Q: The target is a bacterial 4-fold beta flower domain-containing protein, possibly just one domain of it: METTLYDHKGNPVCYLENDGIFYLFDGKQAGYIEENIVYAFTGHHLGWFEEGWIRDHKGRRVFYTSSATGSGPVTPTRHAKPLKASKRGPIKKEIRHRPRVKPVKSSSWSALSGEMFFYQ

The starting binder is a nanobody: QVQLQESGGGLVQAGGSLRLSCAASGSLFSDSVMGWYRQAPGKLRELVAAILSSGSTNYADSVKGRFTISRDNAKNTVYLQMNSLKAEDTAVYYCNAYNYLPTPLVIYWGQGTQVTVSS

Modelled complex:
């Protein structure tokens, strides 16, 4: 089972696998999840995955999935997914930083909606 | 194995400029995501700028408009041009690179270069 993540324009950016890894479609590992907490491989805390959304440290929308719920703007029309390349992995996870305090949810989109979200 | 070597740090007056360089050895550069991070005493290491293999860039809010990341594939080097420097930019600056070659799949870090901005 996989979950595709779409940016603010409806572009498919990555997919989440059962191993907790976010894969770009070229096979690169971009980041990972522990429970609902999203991390970079540098160990930096990036945001949260809840209710079909990934949100950043300011509660802004980064990605949506087909299961996105809650009040707010209509999600953009999803574009077609590319074929998945062979996965490149596993990448070594560095020591995680402590998660930040979860903010109030915002209706705004993150400026980092897209692949760049993972390279903070 | 890949090794990253930063250079270009030093003492500079507020309002001044510095250019940091990070030379990569080995078969890493063109496919890698590279970035600059900084760490001030008592603080966590934080992103300054990142550059994707596509050339797309991202900057921390605190440096937008003042700093520019770039890469030169021919020299196997990534740069950080730092303009309009402020006291709050004082830190050790580290470059990093993601290794996407099969083994080892790790993030490489340089040893760091000190940047000190005086008033």
């Amino acid at each position: 089972m996989e979950t595709t993540l779409y940016d603010h324009k409806g572009n498919p950016v990555c997919y989440l696998e059962n191993d907790g890894i976010f894969y770009l479609f070229d096979g690169k590992q971009a980041g990972y999840i522990e429970e609902n907490i999203v991390y970079a491989f540098t160990g930096h805390h990036l945001g949260w995955f809840e209710e079909g959304w990934i949100r950043d440290h300011k509660g802004r929308r980064v990605f949506y999935t087909s299961s996105a719920t809650g009040s707010g703007p209509v999600t953009p029309t999803r574009h077609a997914k590319p074929l998945k390349a062979s996965k490149r992995g596993p990448i070594k996870k560095e020591i995680r930083h402590r998660p930040r305090v979860k903010p109030v949810k915002s209706s705004s989109w993150s400026a980092l909606s897209g692949e760049m979200f993972f390279y903070q | 194995q890949v090794q990253l070597q930063e250079s270009g740090g030093g003492l500079v007056q507020a309002g001044g400029s510095l250019r940091l360089s990070c030379a990569a050895s080995g078969s890493l550069f063109s496919d890698s995501v590279m970035g600059w991070y900084r760490q001030a005493p008592g603080k966590l290491r934080e992103l300054v700028a990142a550059i994707l293999s596509s050339g797309s860039t991202n900057y921390a809010d605190s440096v937008k408009g003042r700093f520019t990341i770039s890469r030169d594939n021919a020299k196997n080097t990534v740069y950080l041009q730092m303009n309009s420097l402020k006291a709050e930019d004082t830190a050790v600056y580290y470059c990093n690179a993601y290794n996407y070659l099969p083994t080892p799949l790790v993030i490489y870090w340089g040893q760091g270069t000190q940047v000190t901005v005086s008033s």

How does it sit?

A: With each chain numbered sequentially, the binder's V33, L52, Y98 and Y100 gather around target Y119. In CDR3, L105 runs along target G89 to K92, and I107 rests against target F41 and T42. CDR1's D31 forms salt bridges with target K28 and R88, while framework residues reach target H44, E94 and Q120. All structures and outcomes here are computed predictions about the interface, not measurements.

Q: What does the first round's mutation, L105T in CDR3, do?

A: It makes no appreciable difference, so the start remains the running best. Leucine lies against target G89 and P90, with a backbone hydrogen bond to K92. Threonine instead bonds to the G89 backbone and touches I91, apparently an even trade.

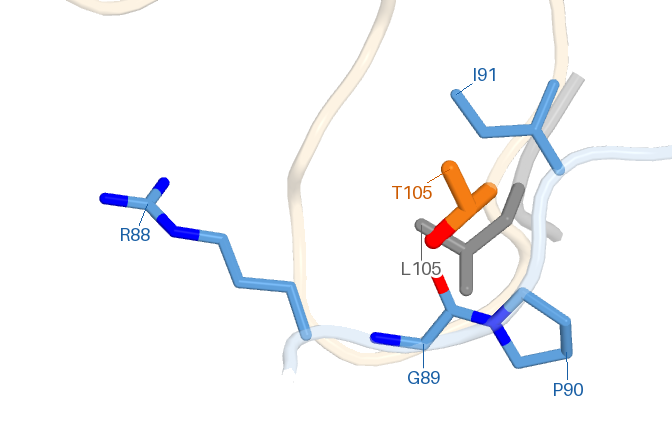
L105T near target R88 to I91, with the old side chain gray, the new one orange and target residues blue. These views use one predicted model apiece and draw its polar contacts as dashes; a bond that most other predictions lack is treated as absent in the text.

Q: What about V33I/Y100R, in CDR1 and CDR3?

A: The predicted loss is large. Both original residues contact target Y119, and Y100 also meets K28 and Q29, but the variant cannot be placed reliably. Arginine may be unwelcome near the positive target K28, though either mutation could be responsible.

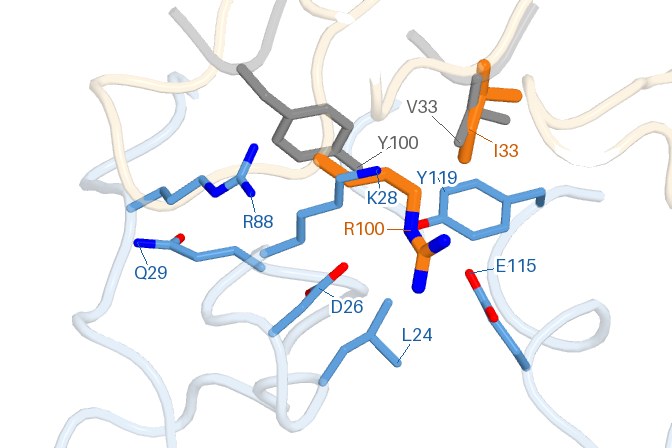
V33I/Y100R laid onto the earlier pose, near target K28, Q29, R88 and Y119.

Q: And T57L/Y98R, in CDR2 and CDR3?

A: This pair also brings a large predicted loss. T57 only grazes target M116, whereas Y98 rests against target Y119. Losing that aromatic contact is a plausible cause, but the new pose is too uncertain to tell.

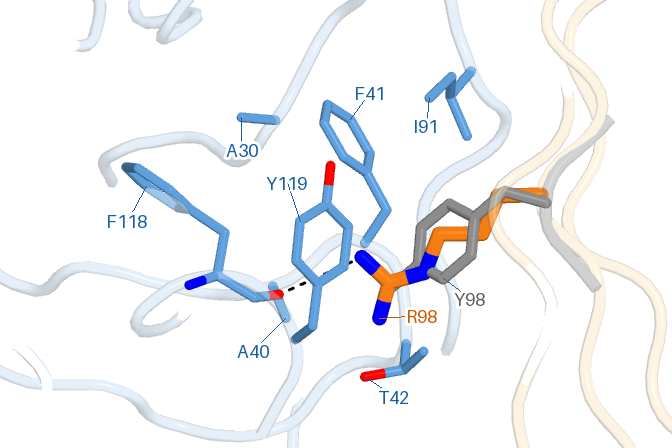
Y98R near target F41, T42, F118 and Y119.

Q: How does Y98V/Y100D fare?

A: It suffers a heavy predicted loss, again with no dependable pose. Both CDR3 rings that meet target Y119 are gone, and shorter side chains probably cannot fill their space.

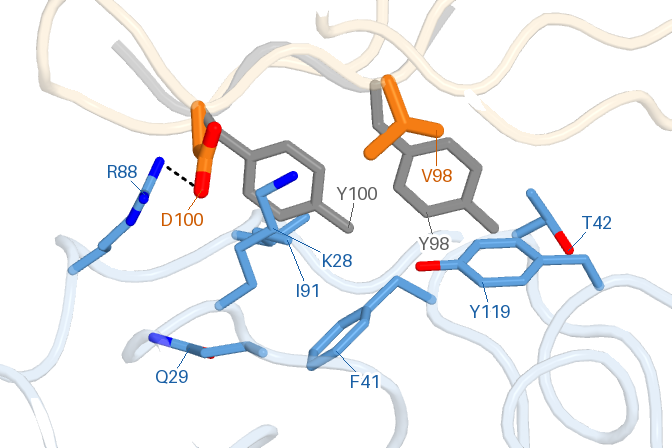
Y98V/Y100D near target K28, Q29, R88 and Y119.

Q: What comes of Y100W/L105T?

A: A predicted gain, and it becomes the running best. Tryptophan gives up tyrosine's hydrogen bond to target Y119 but keeps the one to the Q29 backbone, and spreads across K28, R88, I91 and Y119. T105 makes backbone bonds with target P90 and K92. Since L105T alone changes little, the broader ring probably drives the gain, perhaps by covering the greasy stems of lysine and arginine.

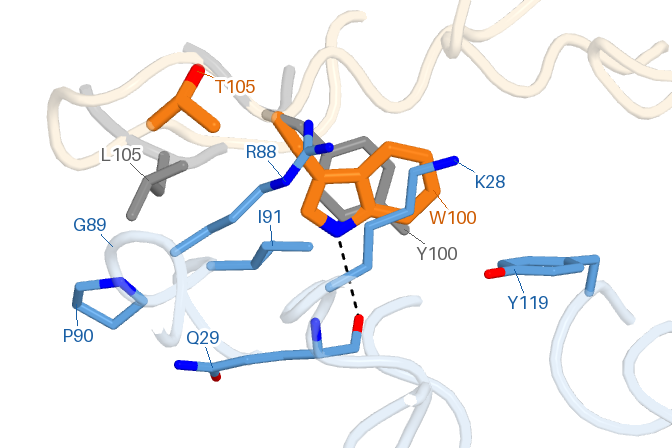
Y100W/L105T near target K28, Q29, R88, P90, I91 and Y119.

Q: Building on that, what does Y98N/P104V do?

A: It produces a large predicted loss. Asparagine hardly reaches target Y119, and valine lacks proline's steady contact with target P90. Either loss of packing could matter.

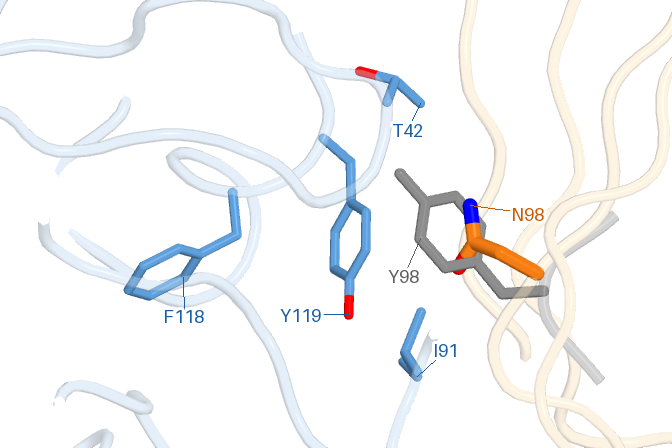
Y98N near target T42, I91, F118 and Y119.

Q: And P104E/T105L?

A: The prediction is essentially unchanged, and the running best stays. Glutamate only brushes target G89 and P90, while leucine exchanges threonine's backbone bonds for packing against target F41 and I91. This stretch seems to accept different ways of making contact.

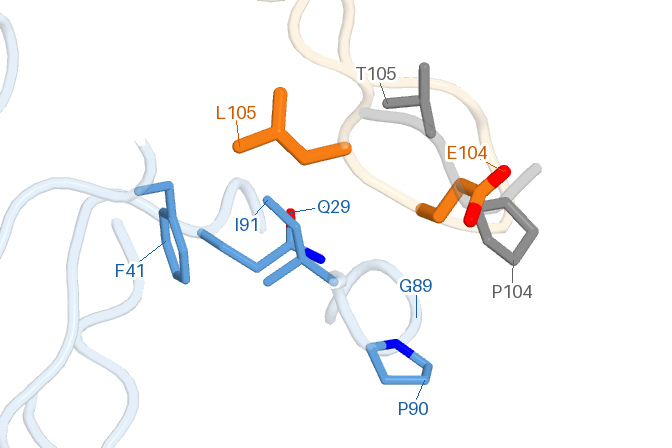
P104E/T105L near target F41, G89, P90 and I91, with the old binder laid onto the new pose.

Q: What happens with I107N, further along CDR3?

A: A large loss is predicted. Isoleucine nestles against target F41, T42 and I91, whereas asparagine offers a hydrogen bond to target E94. That seems poor compensation for uncovering a largely hydrophobic patch.

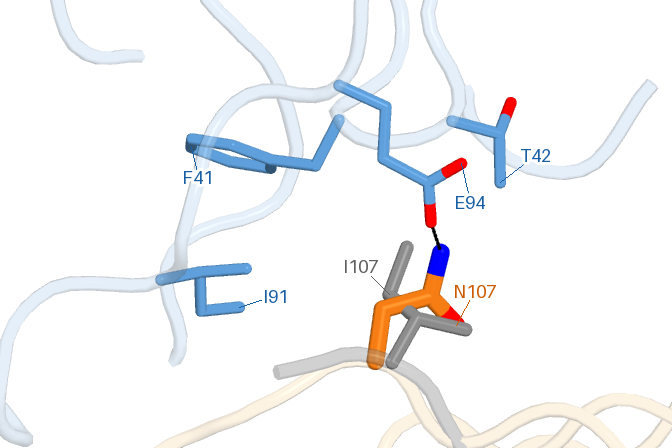
I107N near target F41, T42, I91 and E94.

Q: What about N96Y/Y98W, at the start of CDR3?

A: Together they give a steep predicted loss. N96 scarcely meets target T42, while Y96 bonds to the target Y119 backbone, and W98 adds target F41 to its Y119 contact. However, T105 loses its backbone bonds to target P90 and K92, so the added bulk may displace the loop.

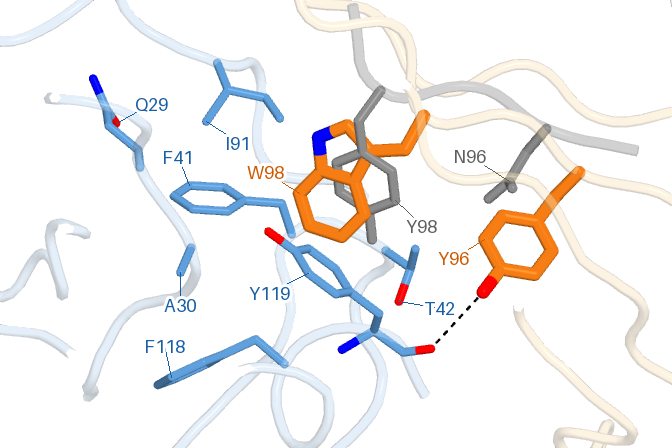
N96Y/Y98W near target F41, T42, F118 and Y119.

Q: How does D31W in CDR1 turn out?

A: As a large predicted loss. Aspartate has a backbone bond to target K28 and a salt bridge with R88. Tryptophan holds no lasting contact, and W100 parts from target Y119. A small acid appears to suit this positive corner.

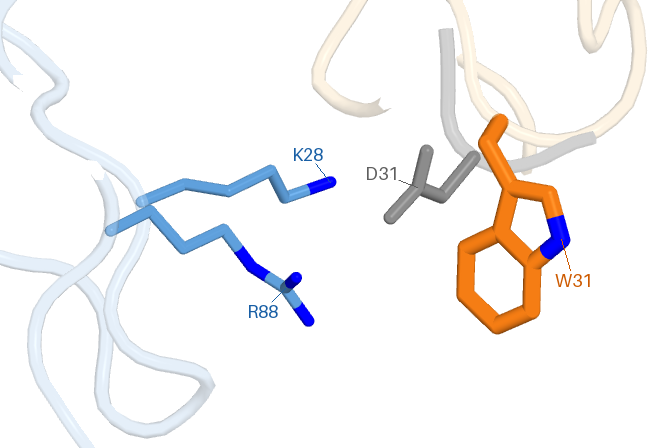
D31W near target K28 and R88.

Q: And I107F?

A: The predicted loss is large here too. Phenylalanine keeps target T42 and I91 and reaches E94, but lets go of F41, and T105 loses its backbone bond to target K92. Taken with I107N, this suggests the site needs isoleucine's shape as well as its hydrophobicity.

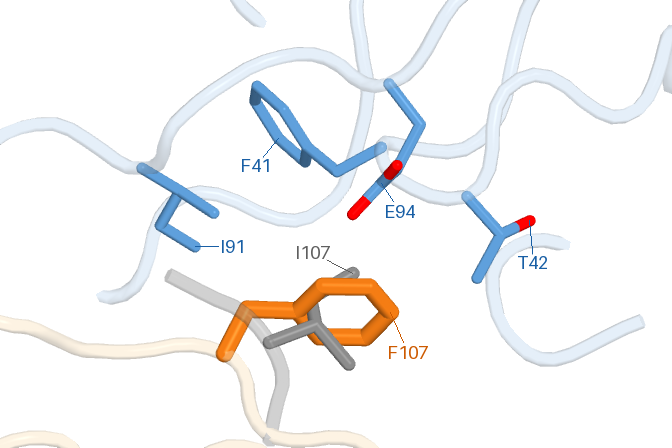
I107F near target F41, T42, I91 and E94.

Q: What does Y98P do?

A: It causes a large predicted loss. Proline still touches target Y119, and N99 gains contacts with target K28 and Y119, but D31 and W100 both lose their packing against K28. Proline's constrained backbone may reshape the loop.

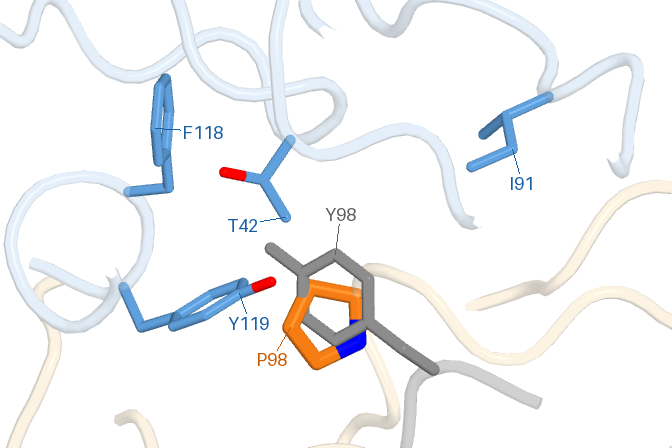
Y98P near target T42, I91, F118 and Y119.

Q: And W100L?

A: That is a predicted loss. Leucine keeps none of tryptophan's contacts with target K28, Q29, R88, I91 or Y119. It is probably too small to span them, and its side chain cannot hydrogen bond.

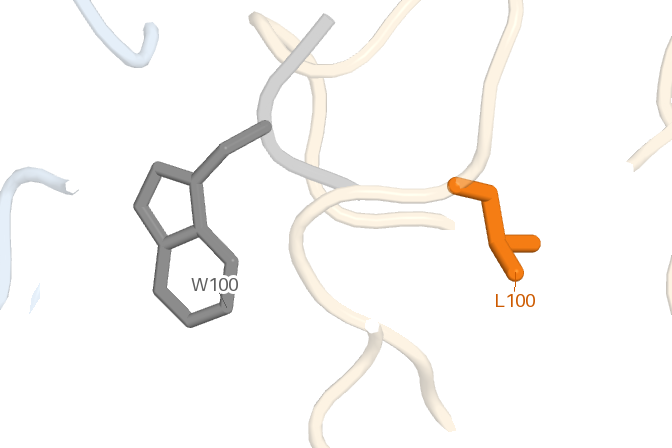
W100L, with the old binder laid onto the new pose and no target residue close enough to draw.

Q: What about N99D/P104Y in CDR3?

A: The pair yields a predicted gain and is carried forward as the running best. Neither residue at 99 holds a steady target contact, and Y104 merely skims target G89 and P90, where proline rested against P90. Nearby, P102 and T105 gain bonds to the target G89 backbone, while T105 loses its bond to K92. The loop may settle better, but neither mutation can be credited separately.

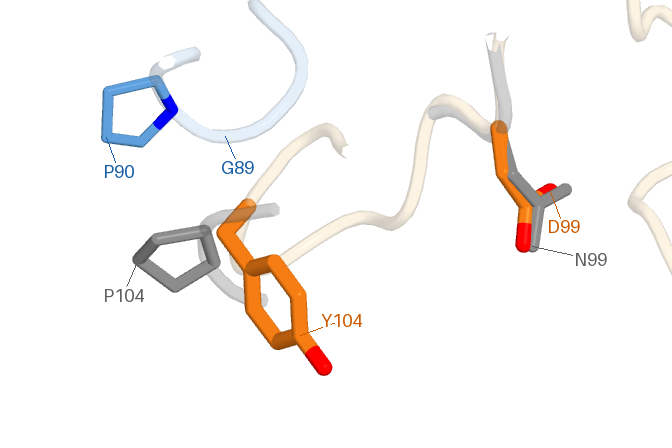
N99D/P104Y near target G89 and P90.

Q: What does D31I do to that design?

A: It leads to a predicted loss. Aspartate, though close to the negative target D26, pairs with K28 and R88, and isoleucine makes no stable contact. W100 also loses target Q29 and Y119. As with D31W, removing the acid seems to loosen the neighboring CDR3.

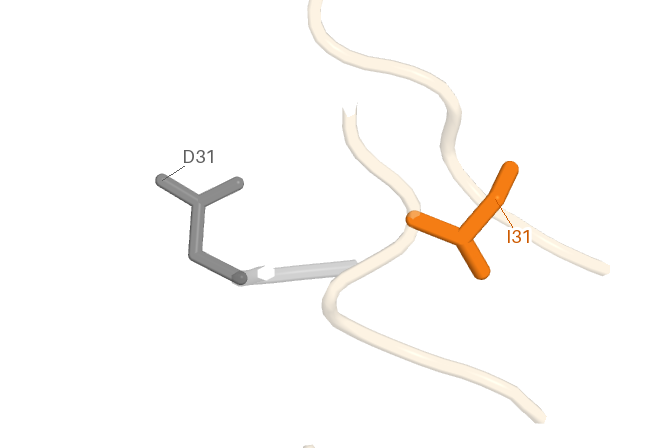
D31I, with the old binder laid onto the new pose and no target residue close enough to draw.

Q: And F29R, also in CDR1?

A: A gain is predicted, making this the running best. Phenylalanine only grazes target R88, and arginine puts a like charge near it. T105 gains a hydrogen bond to target Q29, while D31 loses its salt bridge to target K28. These contacts do not readily explain the gain.

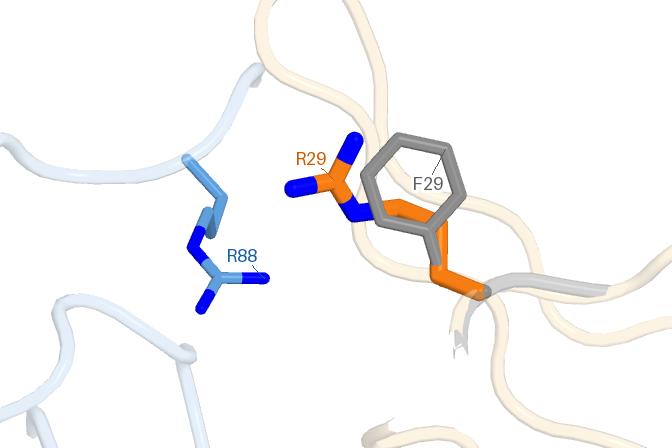
F29R near target R88.

Q: How does R29K/D31N compare?

A: It comes out as a predicted loss. Lysine, unlike arginine, has no steady target neighbor. Asparagine keeps the backbone bond to target K28 but loses the salt bridge with R88, and W100's backbone bond to R88 goes too. The missing negative charge would fit the other results at binder position 31, though R29K may contribute.

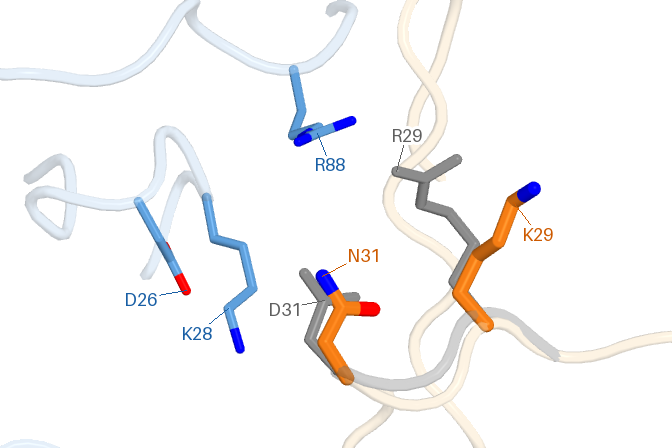
R29K/D31N near target D26, K28 and R88.

Q: Which design is best overall?

A: The one carrying F29R/N99D/Y100W/P104Y/L105T, a large predicted gain over the start with a confidently modelled interface: QVQLQESGGGLVQAGGSLRLSCAASGSLRSDSVMGWYRQAPGKLRELVAAILSSGSTNYADSVKGRFTISRDNAKNTVYLQMNSLKAEDTAVYYCNAYDWLPTYTVIYWGQGTQVTVSS

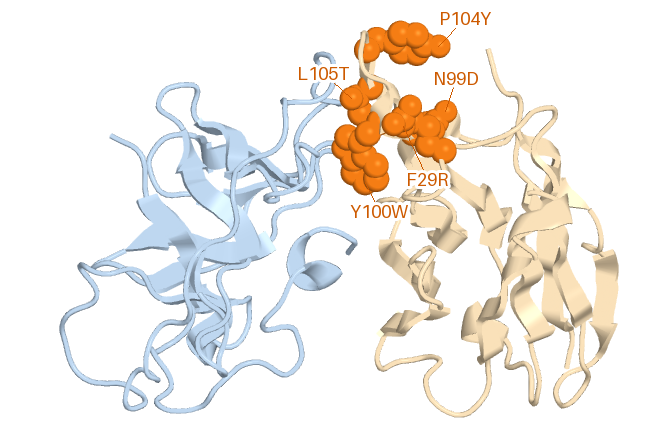
The whole final complex, with the target pale blue, the binder pale orange and side chains that differ from the start as orange spheres.

Q: What does this target want from a binder?

A: The predictions favor a broad aromatic at binder position 100, with tryptophan covering target K28, R88 and Y119. They favor tyrosine at 98 against target Y119, aspartate at 31 facing target R88, and isoleucine at 107 against target F41, T42 and I91. Binder positions 104 and 105 are more flexible in what they accept, and the best design lines target G89 and P90 with backbone hydrogen bonds. R29 is favored for unclear reasons, as is D99 together with Y104. Framework contacts, including W109 with target E94, complete the interface but are not varied.

The predictions argue against shrinking the ring at binder position 100, removing the acid at 31, or putting a polar or aromatic side chain at 107. Every variant that replaces Y98 also loses, although only proline is tried alone. Added contacts seem to be of little use when they cost CDR3 its existing fit.